Side-chain recognition between an antibody Fv and a bacterial HMA domain

The target is a bacterial protein containing an HMA (heavy-metal-associated) domain, and the sequence used here may cover only that domain. The binder is an antibody Fv.

Target sequence: MTKIAVPDMMCENCVKRITNALTEADLKFSVSLEEKTVTIDGCENCVKTAVSELEDLGFTPEIP

Starting design: VH: QVQLKESGPGLVAPSQSLSITCTVSGFSIKNVQMNWVRQPPEKGLEWLGMIDDEDGAAYNSALKSRLSITKDNSKSQVFLKMNSLQTDDTARYYCAMLDPKDWPSYWGQGTLVTVSA VL: NIMMTQSPSSLAVSAGEKVTMSCKSSQSLLYRPLQRNMLAWYQQKPGQSPKLLIYWASTRASGVPDRFTGSGSGTDFTLTINSVQTEDLAVYYCHQYWRGHTFGGGTKLEIK

Computed backbone of the complex, before any changes:
């Protein structure tokens, strides 16, 4: 499980956009608005895909 | 050069609706959170709401029932509609990019809207 | 909703003096995954749009003079101007960007 920091996840619409994108990428994930994080269940390539999807949506993901 | 330019009606009668357009140049608004902020004369800044995609708006809860924010990415425009205006809605209305990732922060000049009979 | 409270509402000082103003939030702005506070400071000079001074509570925006210092964490934040210049006449707003956006009521700085 890899936790990705998404500090610019500010509202419920952000969660919706992230959820839709990562679902369409066939990833196992969870999104936490309270923590402003995305957690990926998968390999290093799955994490890289998730980071790319988040960047394409205009977010600034960081792996802490 | 990034520019944000608000265009509004200037003078509006009470109980009417306000419509303001923010035109953005030099930058794509497709995946950018665009904000509306107002400032009554001699008073502070009040956030009204934001929009990040064409269906995804969020609002200041105190004003939510009177506000609608929409955007047209192809025209690089963001729209604010506010219903049931009263005199205390007199303010300068700004569009702005408030997220630090959009460094530097960008604000329009704002447009003055006066609500008077 | 996150509420932001600034104090004092106004103050006046002579050029060259040190100024400190306070901003308090109703809940913590500390973003623990990155250990950053989601707090900004804006300067608004008369007749102008707000200008970003500080973000992440203590990071100066580009072109902002060193005399401006942001500090604090969690719910308590401070903007300090260590030697006020006449051009610093403005209202200063704190701003949270944890969830939505909220501005403080502002601190008006006047030069005697």
């Amino acid at each position: 499980m890899t936790k990705i920091a998404v500090p610019d996840m500010m509202c419920e619409n952000c969660v919706k956009r992230i959820t839709n994108a990562l679902t369409e990428a066939d990833l196992k994930f969870s999104v936490s608005l309270e923590e402003k994080t995305v957690t990926i269940d998968g390999c290093e390539n799955c994490v890289k895909t998730a980071v790319s999807e988040l960047e394409d949506l205009g977010f600034t993901p960081e792996i802490p | 050069q990034v520019q944000l330019k608000e265009s509004g009606p200037g003078l509006v009668a009470p109980s009417q609706s306000l419509s303001i357009t923010c035109t953005v140049s030099g930058f794509s608004i497709k995946n950018v959170q665009m904000n509306w902020v107002r400032q009554p004369p001699e008073k502070g800044l009040e956030w009204l709401g934001m929009i990040d995609d064409e269906d995804g708006a969020a609002y200041n809860s105190a004003l939510k029932s009177r506000l609608s924010i929409t955007k047209d990415n192809s025209k690089s425009q963001v729209f604010l509609k506010m219903n049931s205006l009263q005199t205390d809605d007199t303010a300068r209305y700004y569009c702005a990019m408030l997220d630090p990732k959009d460094w530097p922060s960008y604000w329009g000049q704002g447009t003055l809207v006066t609500v008077s009979a | 909703n996150i509420m932001m409270t600034q104090s004092p509402s106004s103050l006046a000082v002579s050029a060259g003096e040190k100024v400190t103003m306070s901003c308090k939030s109703s809940q913590s702005l500390l973003y623990r995954p990155l250990q950053r506070n989601m707090l900004a400071w804006y300067q608004q000079k008369p007749g102008q749009s707000p200008k970003l001074l500080i973000y992440w509570a203590s990071t100066r925006a580009s072109g902002v003079p060193d005399r401006f210092t942001g500090s604090g964490s969690g719910t308590d934040f401070t903007l300090t101007i260590n030697s006020v210049q006449t051009e610093d006449l403005a209202v200063y707003y704190c701003h949270q960007y944890w969830r939505g956006h909220t501005f403080g009521g502002g601190t008006k700085l006047e030069i005697k």

Residues are numbered sequentially along each chain, without an antibody numbering scheme. Every structure and binding effect described here is computed, not measured.

The target's site is largely made of loops, which present P7, D8, M10, C11, G58, T60 and E62. Strands contribute A5, K36 and T37, and helices contribute N13, R17 and L57. In the starting design, the heavy chain faces the helical residues, the light chain covers P7 and the strands, and both reach M10.

Light-chain R99L alters a CDR-L3 arginine that rests against target L33. For this variant, the predicted binding affinity declines. The leucine only grazes target M10 and C11, and light-chain W56 loses its contact with target P7. The mutation appears to give up a charge without finding a hydrophobic surface in return.

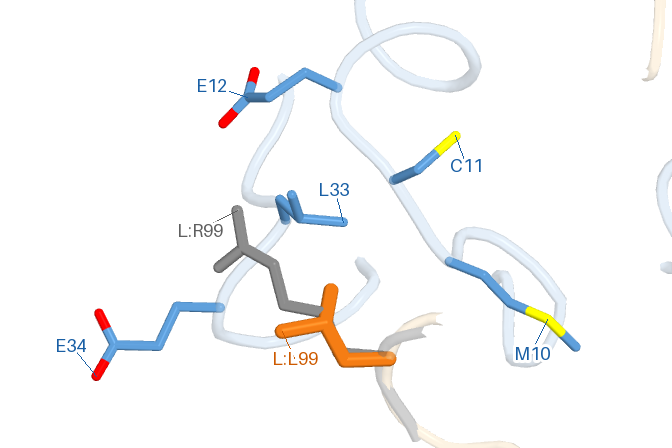
Light-chain R99L near target M10, C11 and L33, with the old side chain gray, the new one orange and target residues blue. In every panel, a dashed line is a polar contact in that particular model; the text follows the consensus of the predictions, so the two can differ.

Heavy-chain D53L replaces a CDR-H2 aspartate that lies against target R17 and forms a salt bridge with it. Introducing D53L decreases the computed affinity for the target. Leucine hardly reaches target R17 and L57. Heavy-chain E54 comes into contact with R17, but heavy-chain D52 loses its own salt bridge to it, and heavy-chain N31 releases target D56 and L57. A bulky nonpolar group probably unsettles this polar cluster.

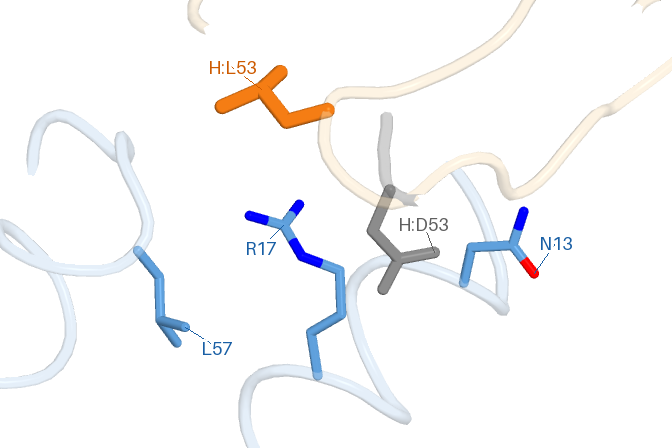
Heavy-chain D53L with target N13, R17 and L57.

In CDR-H3, heavy-chain K101 touches target D8 and T60 and hydrogen-bonds to the backbone of target G58. Given K101L, the variant is expected to fall far short of the running best in binding. It cannot be placed reliably on the target, so its contacts are unknown. Leucine lacks lysine's reach and charged amino group, either of which may matter beside an acidic residue and an accessible backbone.

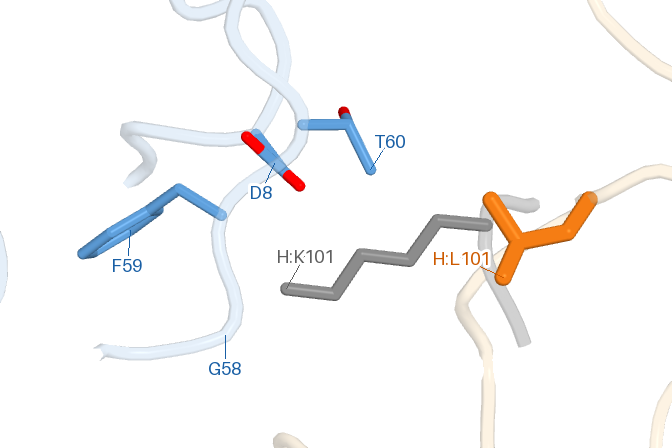
Heavy-chain K101L laid onto the earlier design's pose, with target D8, G58 and T60.

Light-chain R99K exchanges the arginine beside target L33 for lysine. Carrying R99K, the binder is predicted to attach more firmly, and this variant becomes the running best. The lysine makes no lasting contact with the target, so the contacts do not explain the gain. Together with the leucine result, it suggests that the position suits a positive charge but does not need arginine's guanidinium group.

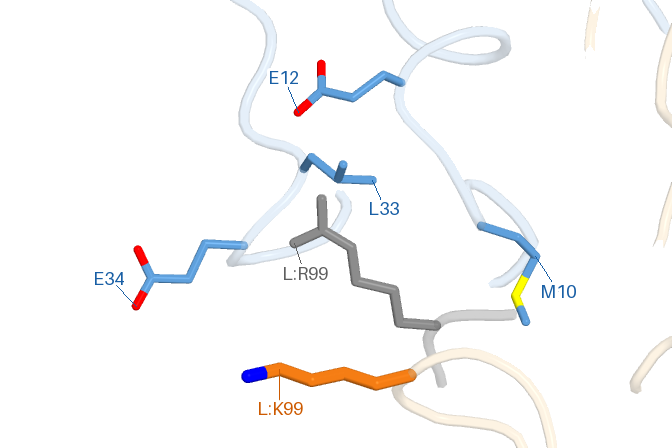
Light-chain R99K with target M10, E12, L33 and E34.

Light-chain Y31R changes a CDR-L1 tyrosine that nestles against target A5, P7 and K36 and hydrogen-bonds to the target backbone at V6 and K36. For this variant, the modelled affinity declines sharply. No dependable binding arrangement emerges. Arginine can donate hydrogen bonds, but it probably cannot reproduce the ring's fit, and it would bring positive charge close to target K36.

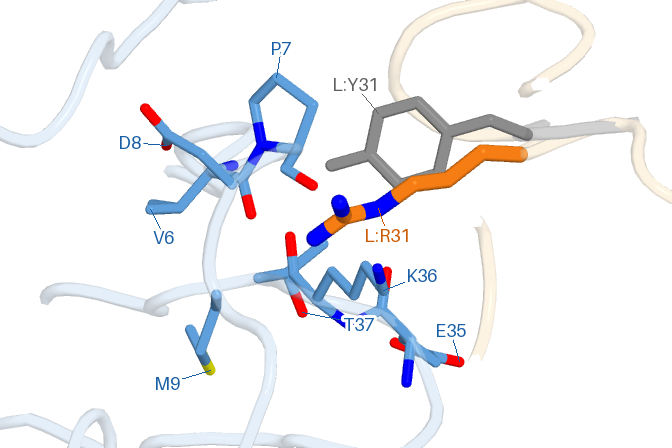
Light-chain Y31R laid onto the earlier design's pose, with target V6, P7 and K36.

Light-chain Y31M puts a flexible, uncharged side chain in place of the same ring against target A5, P7 and K36. Introducing it greatly decreases the predicted affinity. The position of the Fv is again uncertain. Hydrophobic character alone seems insufficient, since methionine offers neither a flat face for the proline nor a hydroxyl for the backbone.

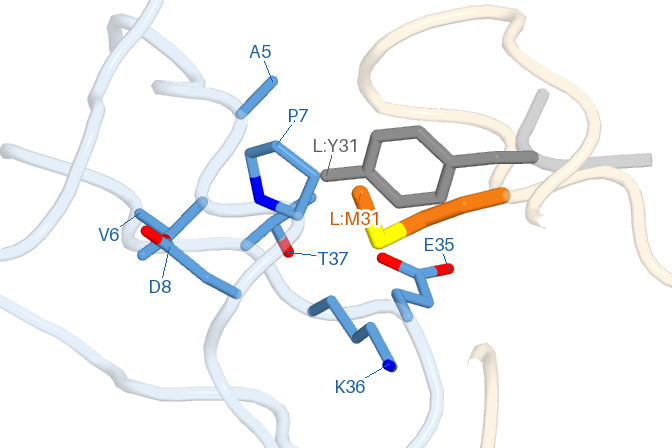
Light-chain Y31M laid onto the earlier design's pose, with target A5, V6, P7 and K36.

Heavy-chain G56, in CDR-H2, only brushes target N13. Given G56S, the variant is expected to bind less well than the running best. Serine settles against N13 and hydrogen-bonds to it, but heavy-chain D53 loses its own bond to N13, and heavy-chain Q33 loses one to the backbone of target D8. The new hydrogen bond apparently costs more in the surrounding network than it contributes.

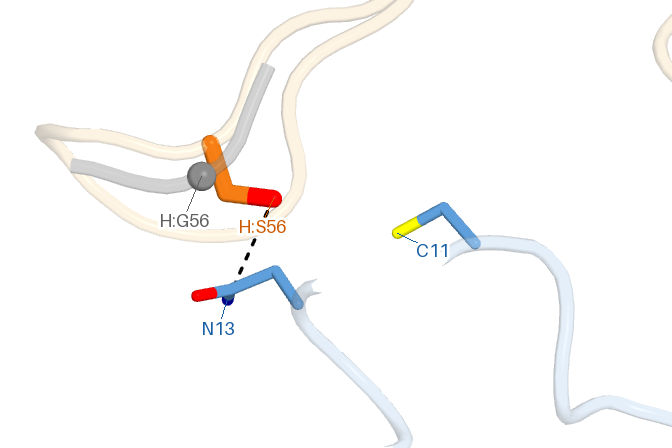
Heavy-chain G56S with target C11 and N13.

Heavy-chain K101I replaces the CDR-H3 lysine, which in the running best leans on target T60. With this mutation, the binder is predicted to attach less firmly. Isoleucine keeps the T60 contact and adds one with target P7. As with leucine, a branched hydrocarbon seems a poor substitute for a long, charged side chain, even when it finds extra packing.

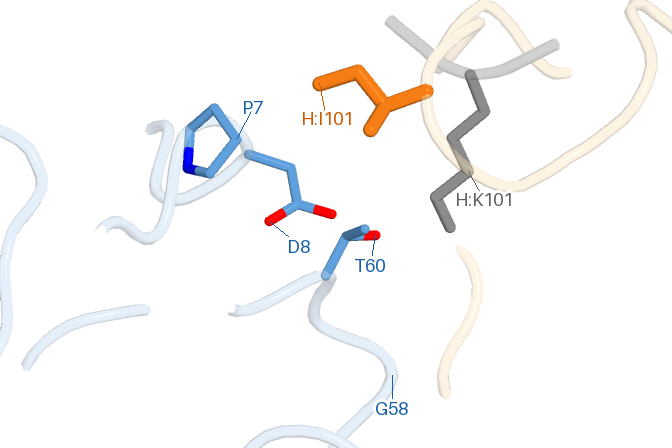
Heavy-chain K101I with target P7, D8, G58 and T60.

Light-chain L34, in CDR-L1, fits against target A5, P7 and E62. For the L34Y variant, the computed affinity drops steeply. Tyrosine retains P7 and E62 and hydrogen-bonds to the latter, but it leaves A5. The salt bridge from light-chain R36 to target E62 disappears, as do the contact of light-chain P33 with target T37 and the bond from heavy-chain Q33 to target D8. The ring is probably too large and displaces its neighbours.

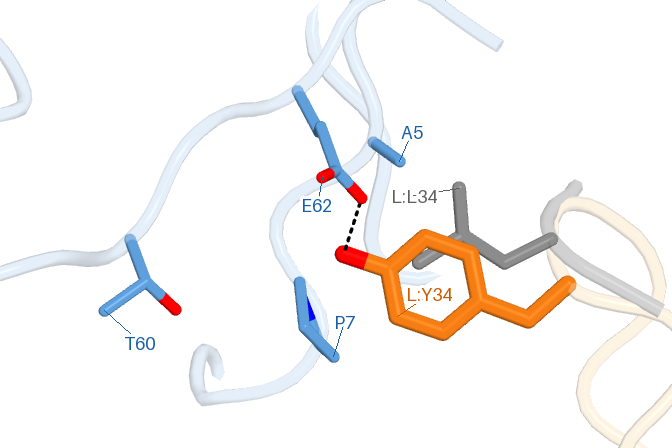
Light-chain L34Y with target A5, P7 and E62.

Light-chain R36K shortens the CDR-L1 residue that forms the salt bridge with target E62. Introducing it leaves the predicted affinity about the same, and the running best keeps its arginine. The lysine has no stable partner on the target. The salt bridge may therefore contribute little, as is common for ion pairs exposed to water.

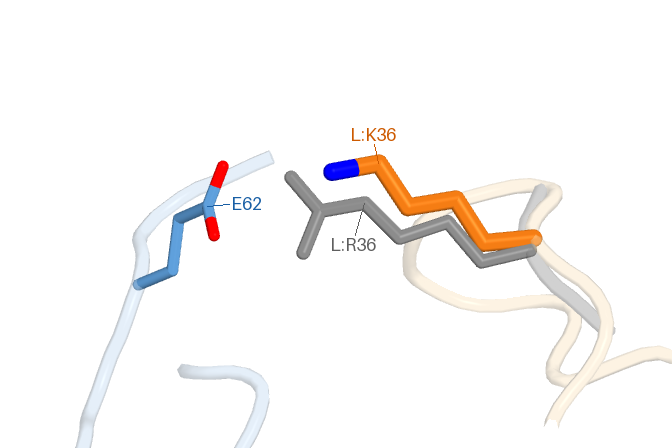
Light-chain R36K with target E62.

Heavy-chain G56E places an acidic side chain where glycine skims target N13. This variant is expected to fall well behind the running best in binding. The glutamate lies against N13, and heavy-chain E54 gains a salt bridge to target R17. However, heavy-chain D52 loses its bridge to R17, heavy-chain N31 leaves target L57, and heavy-chain Q33 loses its bond to target D8. Both substitutions at position 56 disturb other contacts, suggesting that the loop relies on glycine's small size or backbone freedom.

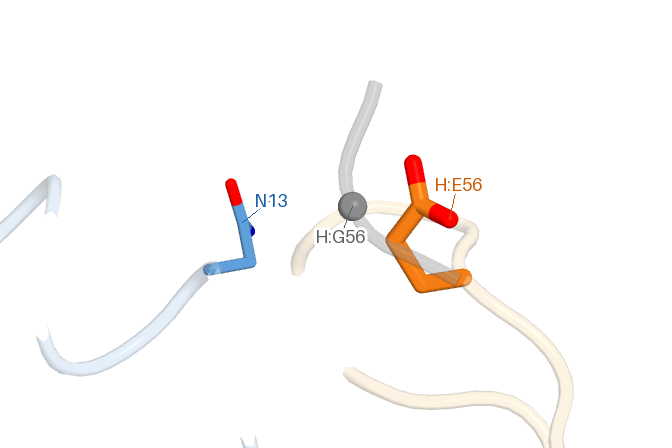
Heavy-chain G56E with target N13.

Light-chain Y31W enlarges the aromatic residue that meets target A5, P7 and K36. Carrying Y31W, the binder is predicted to attach far less firmly. The modelled complex is too uncertain for contacts to be read. Aromaticity by itself does not appear to suffice, perhaps because the indole is too wide and lacks tyrosine's hydroxyl.

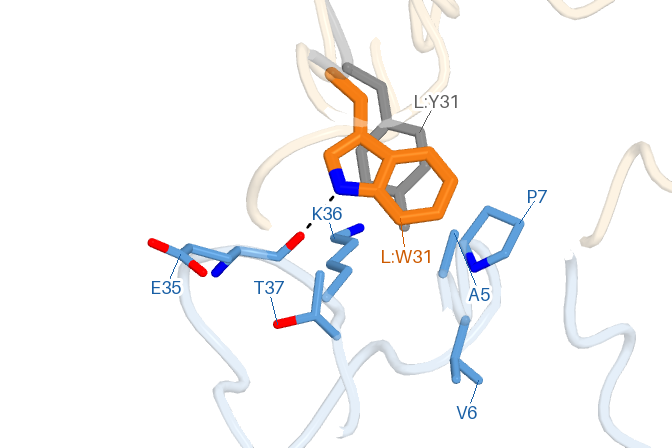
Light-chain Y31W with target A5, V6, P7 and K36.

Light-chain Y31K substitutes lysine for the tyrosine bonded to the target backbone at V6 and K36. For this variant, the predicted affinity falls a long way. No trustworthy orientation on the target is found. Repulsion from target K36 may contribute, but the simplest reading of all four replacements is that this patch needs tyrosine's ring and hydroxyl together.

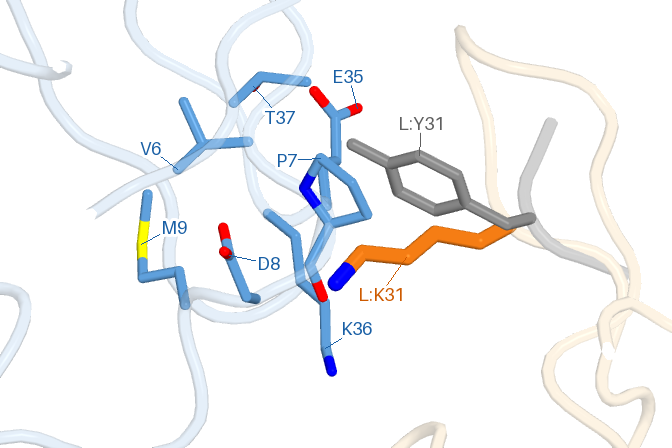
Light-chain Y31K laid onto the earlier design's pose, with target V6, P7 and K36.

Light-chain L34R brings a positive charge to the leucine's place among target A5, P7 and E62. Introducing it severely decreases the computed affinity. The Fv has no well-defined placement. Although arginine could in principle pair with E62, it is probably, like tyrosine, too large and polar for the small nonpolar surface of A5 and P7.

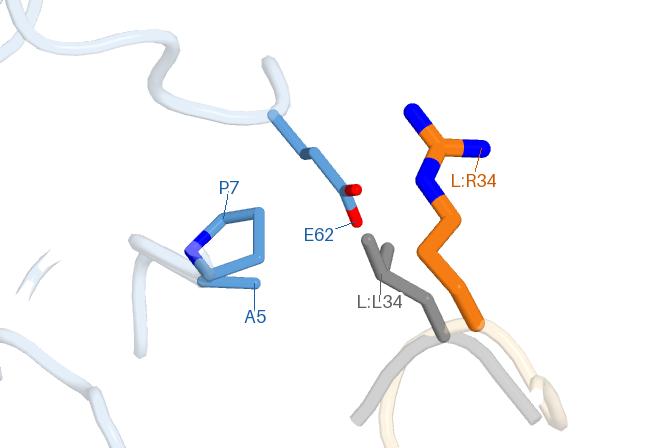
Light-chain L34R with target A5, P7 and E62.

In CDR-L2, light-chain W56 lies against target P7. Given W56F, the variant is expected to fall short of the running best in binding. Phenylalanine keeps no consistent hold on the target, and light-chain M38 also loses P7, although heavy-chain K101 gains a salt bridge to target D8. The smaller ring likely leaves the proline less well covered, a loss the new ion pair does not offset.

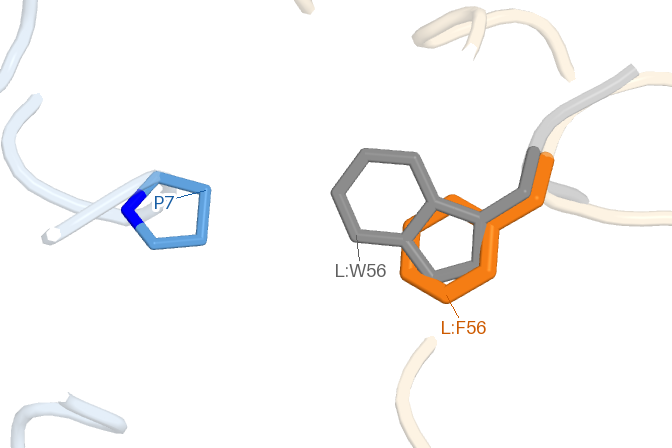
Light-chain W56F with target P7.

Light-chain L34V trims the leucine that spans target A5, P7 and E62. Carrying L34V, the binder is predicted to hold the target less firmly. Valine reaches only E62. It seems to have suitable chemistry but too little length, whereas the larger replacements appear harder still to accommodate.

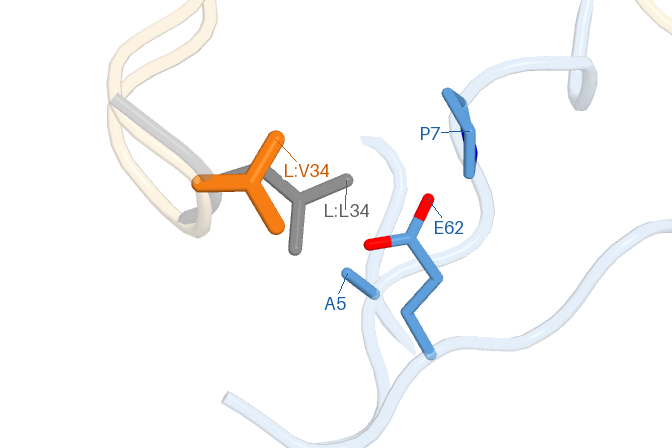
Light-chain L34V with target A5, P7 and E62.

Heavy-chain D52E adds a methylene to the CDR-H2 aspartate that forms a salt bridge with target R17. For this variant, the predicted affinity improves, and D52E joins light-chain R99K in the running best. Glutamate preserves the bridge, hydrogen-bonds to target N13 and rests against target C14 and R17. Its extra reach probably lets it engage more of the helix without giving up the charge pairing.

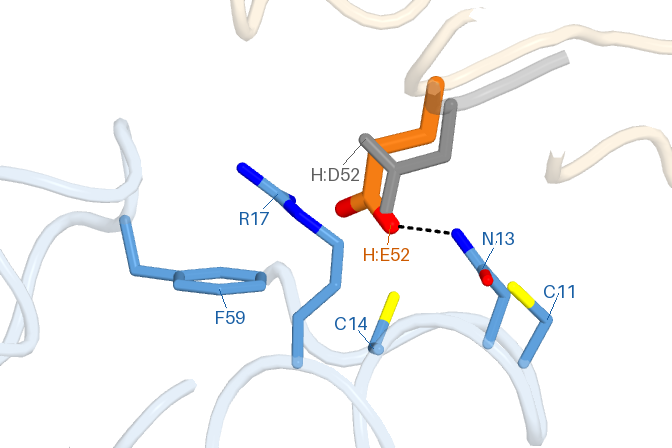
Heavy-chain D52E with target C11, N13, C14 and R17.

Heavy-chain D53G removes the neighbouring side chain, which now hydrogen-bonds to target N13 and touches target R17. Introducing D53G increases the predicted affinity, and the mutation is kept. Glycine itself makes scant contact, but heavy-chain E52 gains packing against target C11 and N13 and a backbone hydrogen bond to N13. E52 stops packing against R17 while keeping the salt bridge, and light-chain L34 and M38 lose contact with target P7 and K36, respectively. Glycine may give E52 room and flexibility to settle, which bulky leucine, tried beside the original aspartate, would not offer.

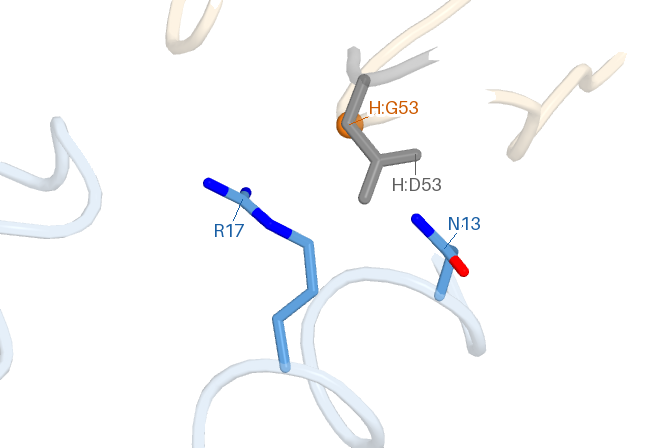
Heavy-chain D53G with target N13 and R17.

The best design overall combines heavy-chain D52E+D53G with light-chain R99K, and it is predicted to bind far better than the starting design.

Final design: VH: QVQLKESGPGLVAPSQSLSITCTVSGFSIKNVQMNWVRQPPEKGLEWLGMIEGEDGAAYNSALKSRLSITKDNSKSQVFLKMNSLQTDDTARYYCAMLDPKDWPSYWGQGTLVTVSA VL: NIMMTQSPSSLAVSAGEKVTMSCKSSQSLLYRPLQRNMLAWYQQKPGQSPKLLIYWASTRASGVPDRFTGSGSGTDFTLTINSVQTEDLAVYYCHQYWKGHTFGGGTKLEIK

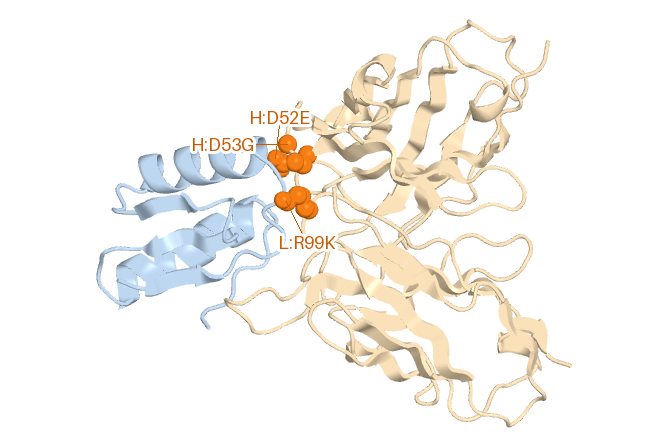
The final complex, with the target pale blue, the binder pale orange and side chains that differ from the start as orange spheres.

Around target A5, P7 and K36, the predictions favor a close fit. Light-chain position 31 calls for tyrosine, which combines packing with hydrogen bonds to the target backbone. Light-chain position 34 does best with mid-sized, nonpolar leucine. Tryptophan is preferred to phenylalanine at light-chain 56, although its P7 contact is not evident in the final complex. Light-chain 36 accepts arginine or lysine, and light-chain 99 favors lysine for reasons the contacts leave open.

Around target N13 and R17, the predictions favor a long acidic side chain, glutamate, at heavy-chain 52, with glycine at heavy-chain 53 and 56. Beside target G58 and T60, they favor lysine at heavy-chain 101. The changes to avoid are replacing light-chain Y31, enlarging or shortening light-chain L34, putting branched hydrocarbons at the charged positions tested, and adding a hydrogen bond or salt bridge at the expense of established contacts.